Biochemist: The target is an immunity protein 63 domain-containing protein from Flavobacteriaceae.

Target sequence: MHLKVRERGQIFEDKIAKDVDELLYWIFSGITFSMACDFELKNRIETQDCRRMIFEKQNELLKKLNDDWQEREIECQTNILKNYPIDDFAGLRASYCSKLRKKGYSEKDIEKIAYKKYPFK

Starting nanobody: QVKLEESGGGLVQAGGSLRLSCAASGSTSSMYVVGWFRQAPGKEREFVADIMVFHPIPYYADSVKGRFTIYRDNYKNTVYLQMNSLKPEDTAVYYCNAFSMGPFIQYWGQGTQVTVSS

Predicted starting complex, target first:
């Protein structure tokens, strides 16, 4: 099975699991991520980046399975947040951009107006 | 399986605009980012822009910042690339790309041609 590591929208390489433990980690990383997404949807806080709750829940689930898997996933999450920093208002801003776009504003004006109302934070 | 369908390519004069669409179908629940790469004849495929699925944070290549805008429509499971102030250097086949988390699988569309005449 080949897996790819993605950073800043670039594809770095396909990877083959070295052993059964690495394969199980990849599988359970996916399962716990999916479970964490379901949890976040049911408990959503509209004024914060959904990854705050998703990553916290995923880490909780992985710790119950394997401490080493949790540590590996935290490293992955850290790299994701480094490349795609937390932006609590991104969802609200995107919704507002959609409304402005329907009203016919240019993309330049949309960016100015939307960031004034929903700044990066 | 995820299937990606691009549309919106075509011929446009320099300074013009086009909007590309990428519609995703199939097992889309684990998609992490969706975005665009492009490839001109005789050149390597290069990153253009992508956007996170779960929280709409866009990211752009330096060569397109300020001219291109990526956004998505959650209801249609579709990502758009609005391309403004197009230059002849933007001429390429544009490929939609999606990356899913665990298992970490990548998907590609068939590509759509964008041609910018001077």
């Amino acid at each position: 099975m080949h897996l790819k590591v993605r950073e800043r929208g670039q594809i770095f390489e396909d990877k083959i699991a070295k052993d059964v433990d690495e394969l199980l980690y990849w599988i359970f990383s996916g399962i716990t991520f999916s479970m964490a997404c379901d949890f976040e949807l049911k408990n959503r806080i509209e004024t914060q980046d959904c990854r705050r709750m998703i990553f916290e829940k995923q880490n909780e689930l992985l710790k119950k399975l394997n401490d080493d898997w949790q540590e590996r996933e935290i490293e992955c999450q850290t790299n994701i947040l480094k490349n795609y920093p937390i932006d609590d208002f991104a969802g609200l801003r995107a919704s507002y951009c959609s409304k402005l776009r329907k009203k016919g504003y240019s993309e330049k004006d949309i960016e100015k107006i939307a960031y004034k109302k929903y700044p990066f934070k | 399986q995820v299937k990606l369908e691009e549309s919106g390519g075509g011929l446009v004069q320099a300074g013009g605009s086009l909007r590309l669409s990428c519609a995703a179908s199939g097992s889309t629940s684990s998609m992490y980012v969706v975005g665009w790469f492009r490839q001109a004849p005789g050149k390597e495929r290069e990153f253009v822009a992508d956007i996170m699925v779960f929280h709409p944070i866009p990211y752009y290549a330096d060569s397109v910042k300020g001219r291109f805008t990526i956004y998505r429509d959650n209801y249609k499971n579709t990502v758009y690339l609005q391309m403004n102030s197009l230059k002849p250097e933007d001429t390429a086949v544009y490929y939609c790309n999606a990356f899913s988390m665990g298992p970490f699988i990548q998907y590609w569309g068939q590509g759509t041609q964008v041609t910018v005449s001077s």

Structural biologist: All the structures and binding outcomes we discuss are computed predictions, not measurements.

Biochemist: Numbering each chain sequentially, should the binder mutations tyrosine 32 to valine and phenylalanine 99 to isoleucine go forward?

Structural biologist: No, they are predicted to undermine binding, so the start remains our working design. In CDR1, Val32 trades the target's Ile80 for Phe33. In CDR3, Ile99 keeps target Arg6 but loses Val5, while binder Phe104 leaves target Trp26. The smaller side chains may cover this surface less well.

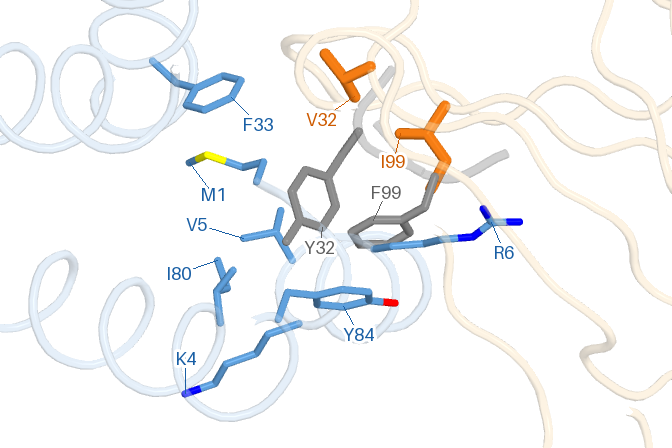
Phenylalanine 99 to isoleucine and tyrosine 32 to valine, with old side chains gray, new ones orange, and target residues including Val5, Arg6, Phe33 and Ile80 blue. Here and below, any dashes link polar atoms that lie close in one sampled model; a bond that most other predictions lack is treated as absent in the text.

Biochemist: Stronger or weaker with histidine 55 to serine, asparagine 97 to phenylalanine and phenylalanine 99 to asparagine?

Structural biologist: Stronger, by prediction, and this mutant becomes the working design. In CDR2, His55 lies against target Asp49, Cys50 and Ala90 and hydrogen-bonds to the Asp87 backbone; serine's small hydroxyl bonds to Asp49 instead. In CDR3, position 97 gives up its hydrogen bond to target Arg6, and position 99 moves from Val5 and Arg6 to Phe12. Binder Phe37 also gains target Ile11, and binder Phe104 gains target Tyr25 and Ser29. That added packing may outweigh the losses, though no single mutation can take credit.

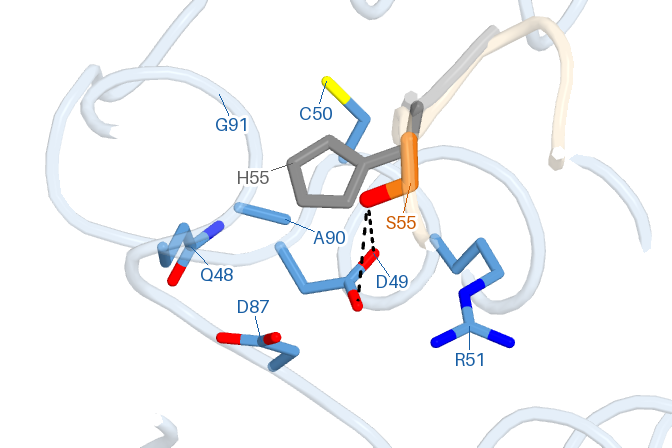
Histidine 55 to serine, with target Asp49, Cys50, Asp87 and Ala90.

Biochemist: How would you characterise methionine 52 to aspartate with glycine 102 to phenylalanine?

Structural biologist: Very unfavourable for predicted binding. Binder Met52 rests against target Arg51, Ile80 and Tyr84, and the Gly102 backbone in CDR3 hydrogen-bonds to target Ser29. The mutant cannot be placed reliably, so its contacts are unknown. Burying a charge or crowding a close backbone approach could each be costly.

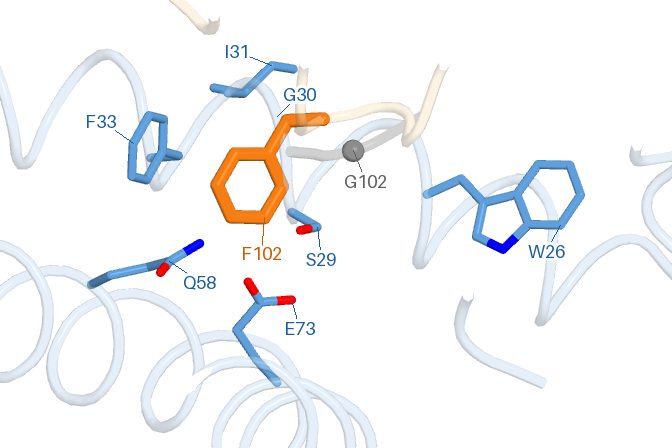
Glycine 102 to phenylalanine, overlaid on the working design's pose, with target Trp26, Ser29 and Gly30.

Biochemist: Is tyrosine 32 to histidine, with phenylalanine 54 to leucine and tyrosine 59 to histidine, affinity-enhancing, affinity-reducing or neutral?

Structural biologist: Sharply affinity-reducing, as modelled. Binder Tyr32 meets target Ile80, while in CDR2, Phe54 covers target Phe33 and Ile54, and Tyr59 meets target Arg8. No dependable complex emerges afterwards, perhaps because shrinking these aromatics together removes too much hydrophobic surface.

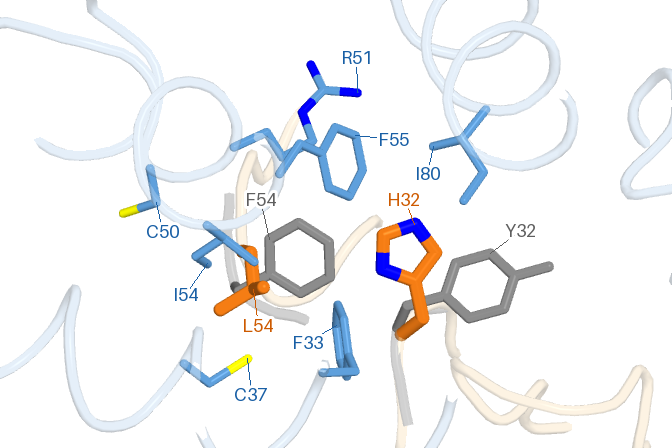
Phenylalanine 54 to leucine and tyrosine 32 to histidine, overlaid on the working design's pose, with target Phe33, Ile54 and Ile80.

Biochemist: Serine 55 to glycine, methionine 101 to lysine and glycine 102 to tyrosine: keep or toss?

Structural biologist: Toss; computed binding is far worse, with no trustworthy placement. Glycine lacks the hydroxyl that suits target Asp49, and lysine brings charge where binder Met101 sits among target Phe33, Cys76 and Ile80. Tyrosine may also crowd the backbone bond to target Ser29.

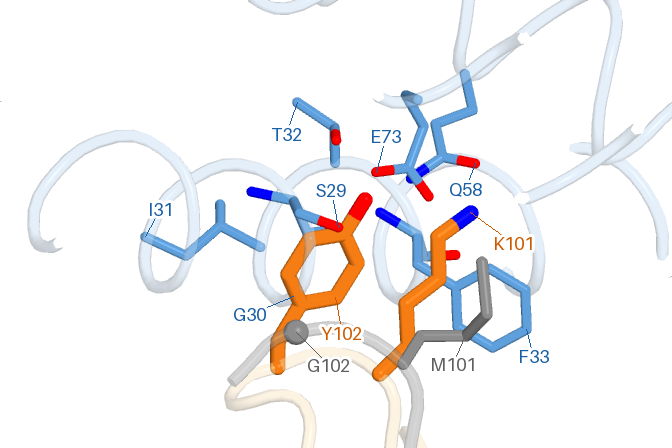
Methionine 101 to lysine and glycine 102 to tyrosine, overlaid on the working design's pose, with target Ser29, Phe33 and Glu73.

Biochemist: With methionine 52 to arginine and phenylalanine 104 to alanine, would the binder hold on more firmly?

Structural biologist: No, it is expected to hold far less firmly. Phe104 in CDR3 nestles among target Leu3, Tyr25, Trp26 and Ser29, a space alanine probably cannot fill. Arginine, like aspartate earlier, puts charge where methionine meets target Ile80 and Tyr84. The new contacts are unresolved.

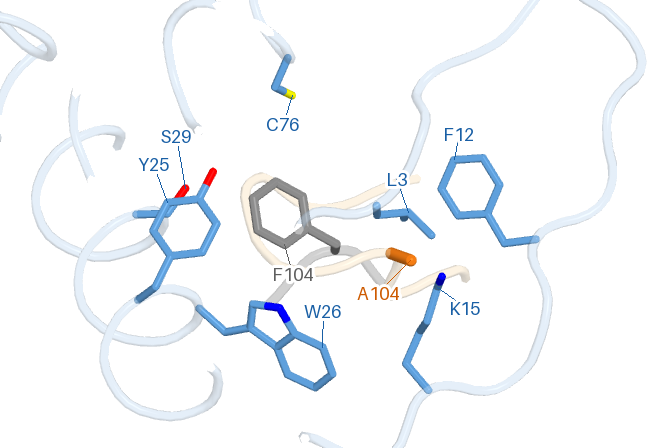
Phenylalanine 104 to alanine, overlaid on the working design's pose, with target Leu3, Tyr25 and Trp26.

Biochemist: Should serine 29 to isoleucine, serine 55 to arginine and phenylalanine 104 to glycine go into affinity maturation?

Structural biologist: No, predicted binding drops steeply, leaving the arrangement uncertain. The binder's Ser29, in CDR1, hydrogen-bonds to target Ser34, which an isoleucine side chain cannot do. Arginine could pair with target Asp49 but may be too long, and glycine removes the ring beside target Trp26.

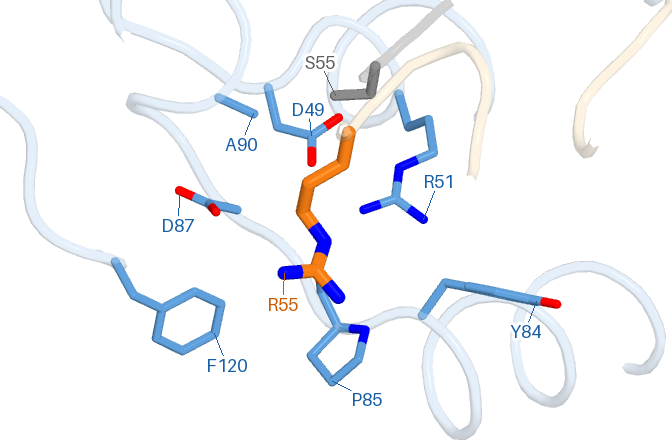
Serine 55 to arginine, with target Asp49, Arg51 and Asp87.

Biochemist: Which word fits asparagine 99 to tyrosine with phenylalanine 104 to asparagine, stronger or weaker?

Structural biologist: Much weaker in the prediction, without a credible docking. Tyrosine adds bulk where binder Asn99 meets target Phe12, while a small amide at 104 seems a poor partner for the target's Leu3, Tyr25 and Trp26.

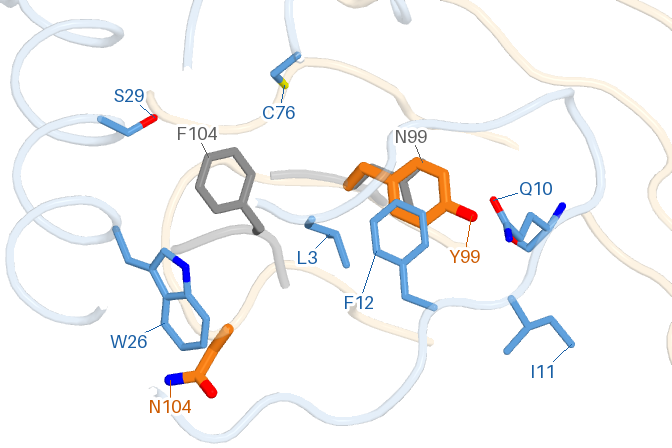
Phenylalanine 104 to asparagine and asparagine 99 to tyrosine, overlaid on the working design's pose, with target Leu3, Phe12 and Trp26.

Biochemist: What is the effect of serine 55 to aspartate, glycine 102 to lysine and phenylalanine 104 to alanine?

Structural biologist: Unfavourable: modelled binding suffers badly. With no reliable structure, I can only infer that aspartate repels serine's former partner, target Asp49, that lysine crowds target Ser29, or that alanine leaves a gap beside target Tyr25 and Trp26.

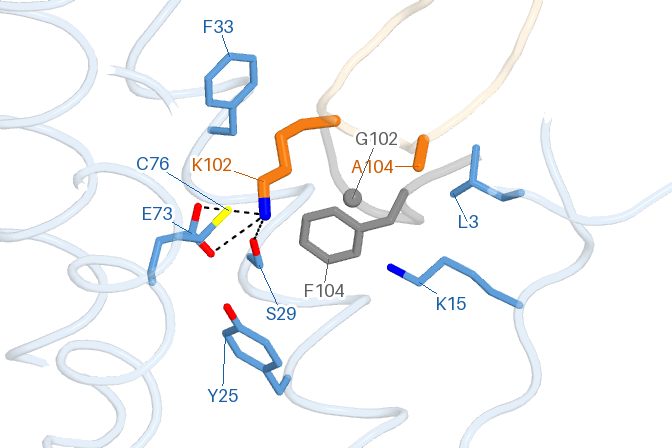
Phenylalanine 104 to alanine and glycine 102 to lysine, with target Tyr25, Ser29 and Glu73.

Biochemist: How do you classify tyrosine 32 to histidine with isoleucine 105 to arginine?

Structural biologist: As strongly reducing predicted affinity, with no clear binding geometry. Histidine is smaller and more polar than the tyrosine lying against target Ile80. Ile105 in CDR3 only grazes target Phe12, so its contacts explain little, though the added charge might matter.

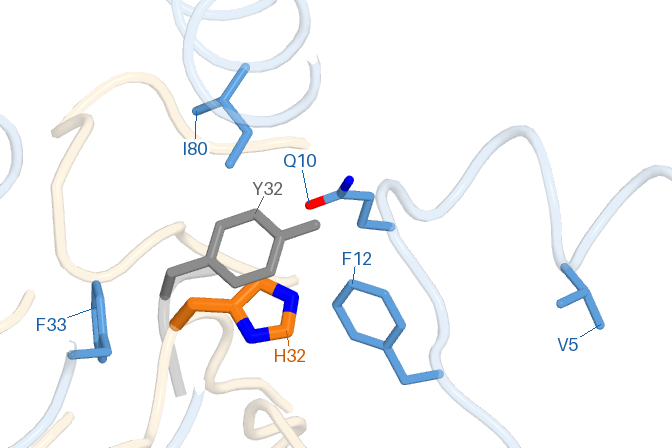
Tyrosine 32 to histidine, with target Phe33 and Ile80.

Biochemist: Keep or toss phenylalanine 54 to glycine, isoleucine 57 to serine and phenylalanine 104 to glycine?

Structural biologist: Toss; expected binding falls a long way. These mutations strip the side chains by which CDR2 meets target Phe33, Ile54 and Asp87, along with CDR3's ring beside target Trp26. Lost packing in both loops may be why no convincing complex appears.

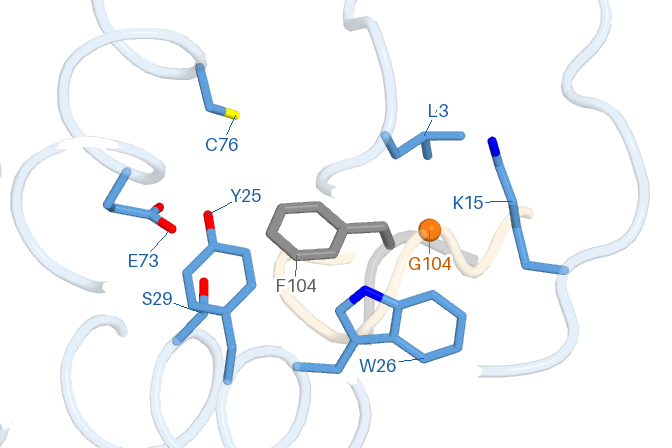
Phenylalanine 104 to glycine, overlaid on the working design's pose, with target Leu3, Tyr25 and Trp26.

Biochemist: Would phenylalanine 54 to leucine, proline 58 to aspartate and phenylalanine 104 to glutamine give a firmer grip?

Structural biologist: No, a far looser one is predicted, and its contacts cannot be read. Leucine offers target Phe33 and Ile54 less surface, and glutamine brings polarity to the patch around target Trp26. Binder Pro58 has no lasting target contact but may shape CDR2.

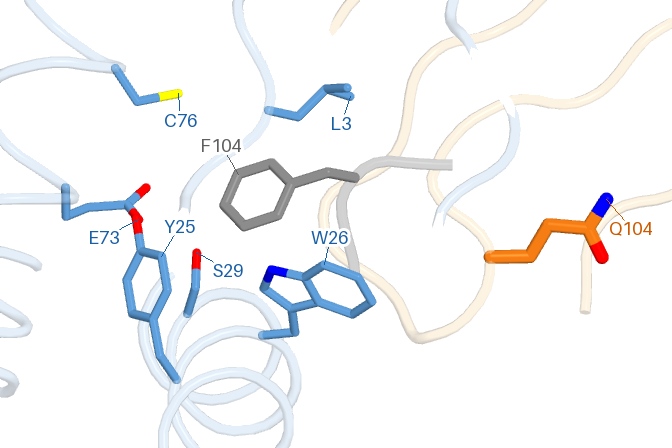
Phenylalanine 104 to glutamine, overlaid on the working design's pose, with target Tyr25, Trp26 and Ser29.

Biochemist: Should asparagine 99 to arginine and methionine 101 to tryptophan go forward?

Structural biologist: Yes, they boost predicted binding, and this becomes the working design. Binder Trp101 retains methionine's target partners Phe33 and Ile80, loses Cys76, and adds Phe55, Glu73 and Gln77, with hydrogen bonds to target Ser29 and Glu73. Its broad ring and hydrogen-bond donor seem suited to this partly polar site. Binder Arg99 loses target Phe12 and finds no steady replacement.

The whole binder shifts, too. Its Pro103 meets target Trp26 and gains a backbone hydrogen bond to Lys15, and its Phe104 now lies against target Cys76. Binder Val33 leaves target Tyr84, and binder Phe37 and Arg45 leave target Ile11. Tryptophan's share of the improvement is not isolated.

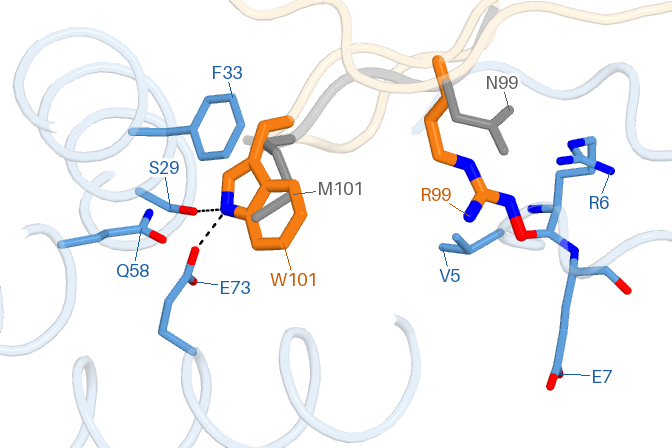
Methionine 101 to tryptophan and asparagine 99 to arginine, with target Arg6, Ser29, Phe33 and Glu73.

Biochemist: Stronger or weaker with phenylalanine 54 to leucine and glutamine 106 to tryptophan?

Structural biologist: Neither; computed binding is about equal, so the working design stands. Leucine keeps target Ile54 but loses Phe33 and Cys37. In CDR3, tryptophan settles against target Val5, where glutamine only brushes Val5, Arg6 and Ile11. The changes may offset each other, or both may matter little.

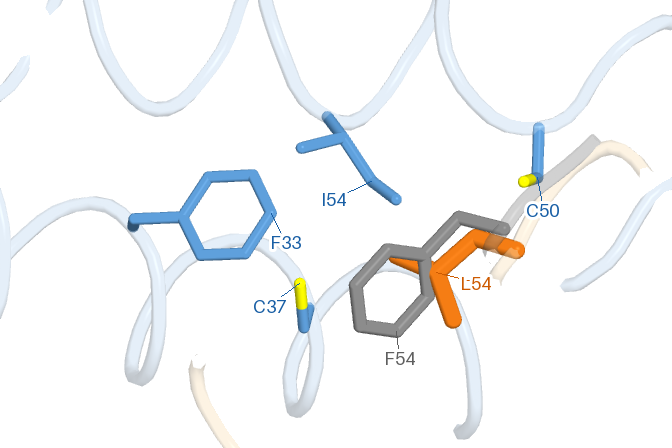
Phenylalanine 54 to leucine, with target Phe33, Cys37 and Ile54.

Biochemist: How would you characterise serine 30 to threonine, phenylalanine 54 to leucine and arginine 99 to asparagine?

Structural biologist: Neutral for predicted binding, so none is carried forward. In CDR1, Thr30 exchanges a hydrogen bond to target Ser34 for packing against Gly30 and Phe33. Leucine this time keeps target Phe33, Cys37 and Ile54, and asparagine regains target Phe12. As the binder shifts, its Phe37, Phe47 and Phe104 gain target Ile11, Gly9 and Trp26 respectively, while its Pro103 loses the bond to target Lys15. Arginine at 99 therefore looks dispensable.

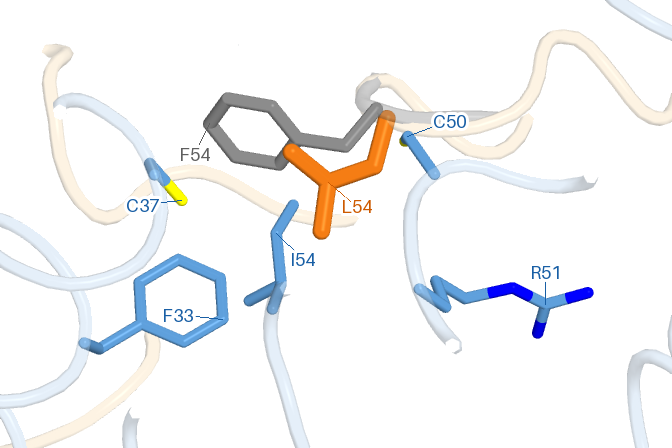
Phenylalanine 54 to leucine, with target Phe33, Cys37, Arg51 and Ile54.

Biochemist: Enhancing, reducing or neutral: methionine 52 to leucine, phenylalanine 97 to aspartate and tryptophan 101 to leucine?

Structural biologist: Modelled affinity is greatly reduced, and no placement is dependable. Leucine at 101 lacks the reach and ring nitrogen that tryptophan offers around target Phe33 and Glu73. Leucine at 52 alters the shape facing target Tyr84. Binder Phe97 has no persistent target partner, though a charge there might disturb CDR3.

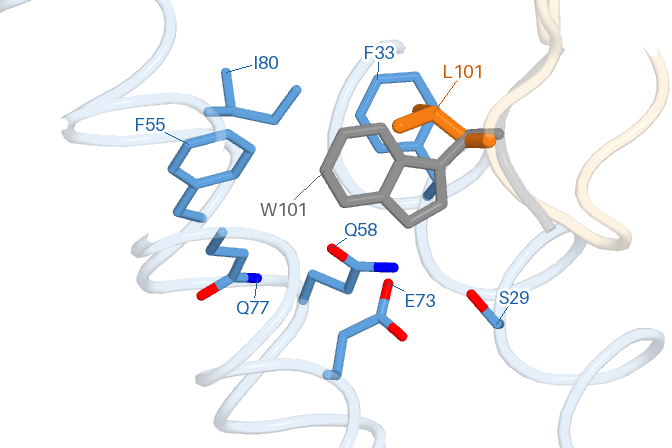
Tryptophan 101 to leucine, overlaid on the working design's pose, with target Ser29, Phe33, Phe55 and Glu73.

Biochemist: Tyrosine 59 to aspartate and arginine 99 to isoleucine: keep or toss?

Structural biologist: Toss; binding is predicted to be much worse, and the new contacts are uncertain. Binder Tyr59 now rests against target Tyr84, aromatic packing that aspartate is unlikely to replace. Binder Arg99 has no stable contact to lose, but isoleucine could still contribute to the decline.

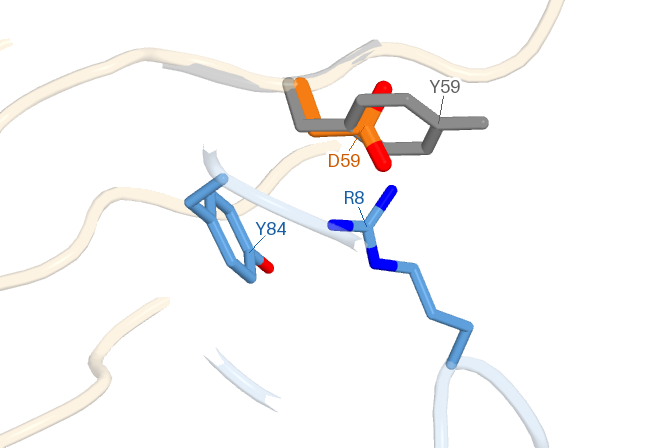
Tyrosine 59 to aspartate, overlaid on the working design's pose, with target Arg8 and Tyr84.

Biochemist: Which design comes out best overall?

Structural biologist: The working design, which differs from the start by histidine 55 to serine, asparagine 97 to phenylalanine, phenylalanine 99 to arginine and methionine 101 to tryptophan. Its predicted binding is far better than the start's, and its interface is modelled with confidence.

Final sequence: QVKLEESGGGLVQAGGSLRLSCAASGSTSSMYVVGWFRQAPGKEREFVADIMVFSPIPYYADSVKGRFTIYRDNYKNTVYLQMNSLKPEDTAVYYCFARSWGPFIQYWGQGTQVTVSS

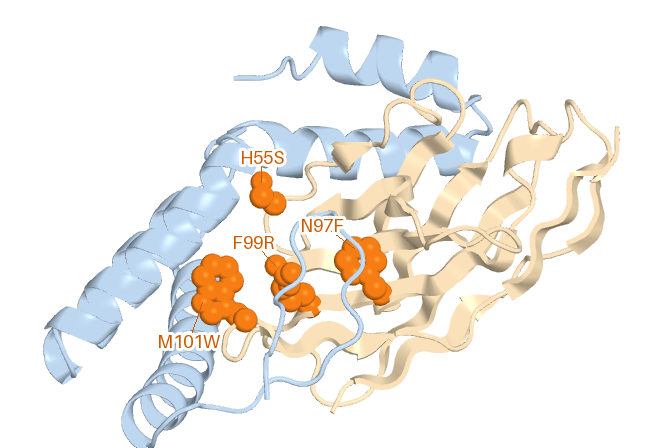
The whole final complex, with the target pale blue, the binder pale orange and side chains that differ from the start as orange spheres.

Biochemist: So what does this target want from a binder?

Structural biologist: The predictions favour broad hydrophobic coverage of its helices around Phe33 and Ile80, supplied by binder Trp101, which also hydrogen-bonds, Tyr32, and phenylalanine or leucine at 54. Binder Asp50, Met52 and Tyr59 gather around target Tyr84, and a small hydroxyl at 55 suits target Asp49. Binder Pro56 and Ile57 cover the target from Asp87 to Ala94, with framework contacts extending to target Arg101 and Glu107. In CDR3, the favoured designs retain glycine at 102 and phenylalanine at 104, while 99 accepts asparagine or arginine.

They disfavour charge at binder positions 52, 55, 59 and 101, bulk at 102, smaller residues at 32, and small or polar ones at 104. Because every mutant combines mutations, each of these preferences remains an inference.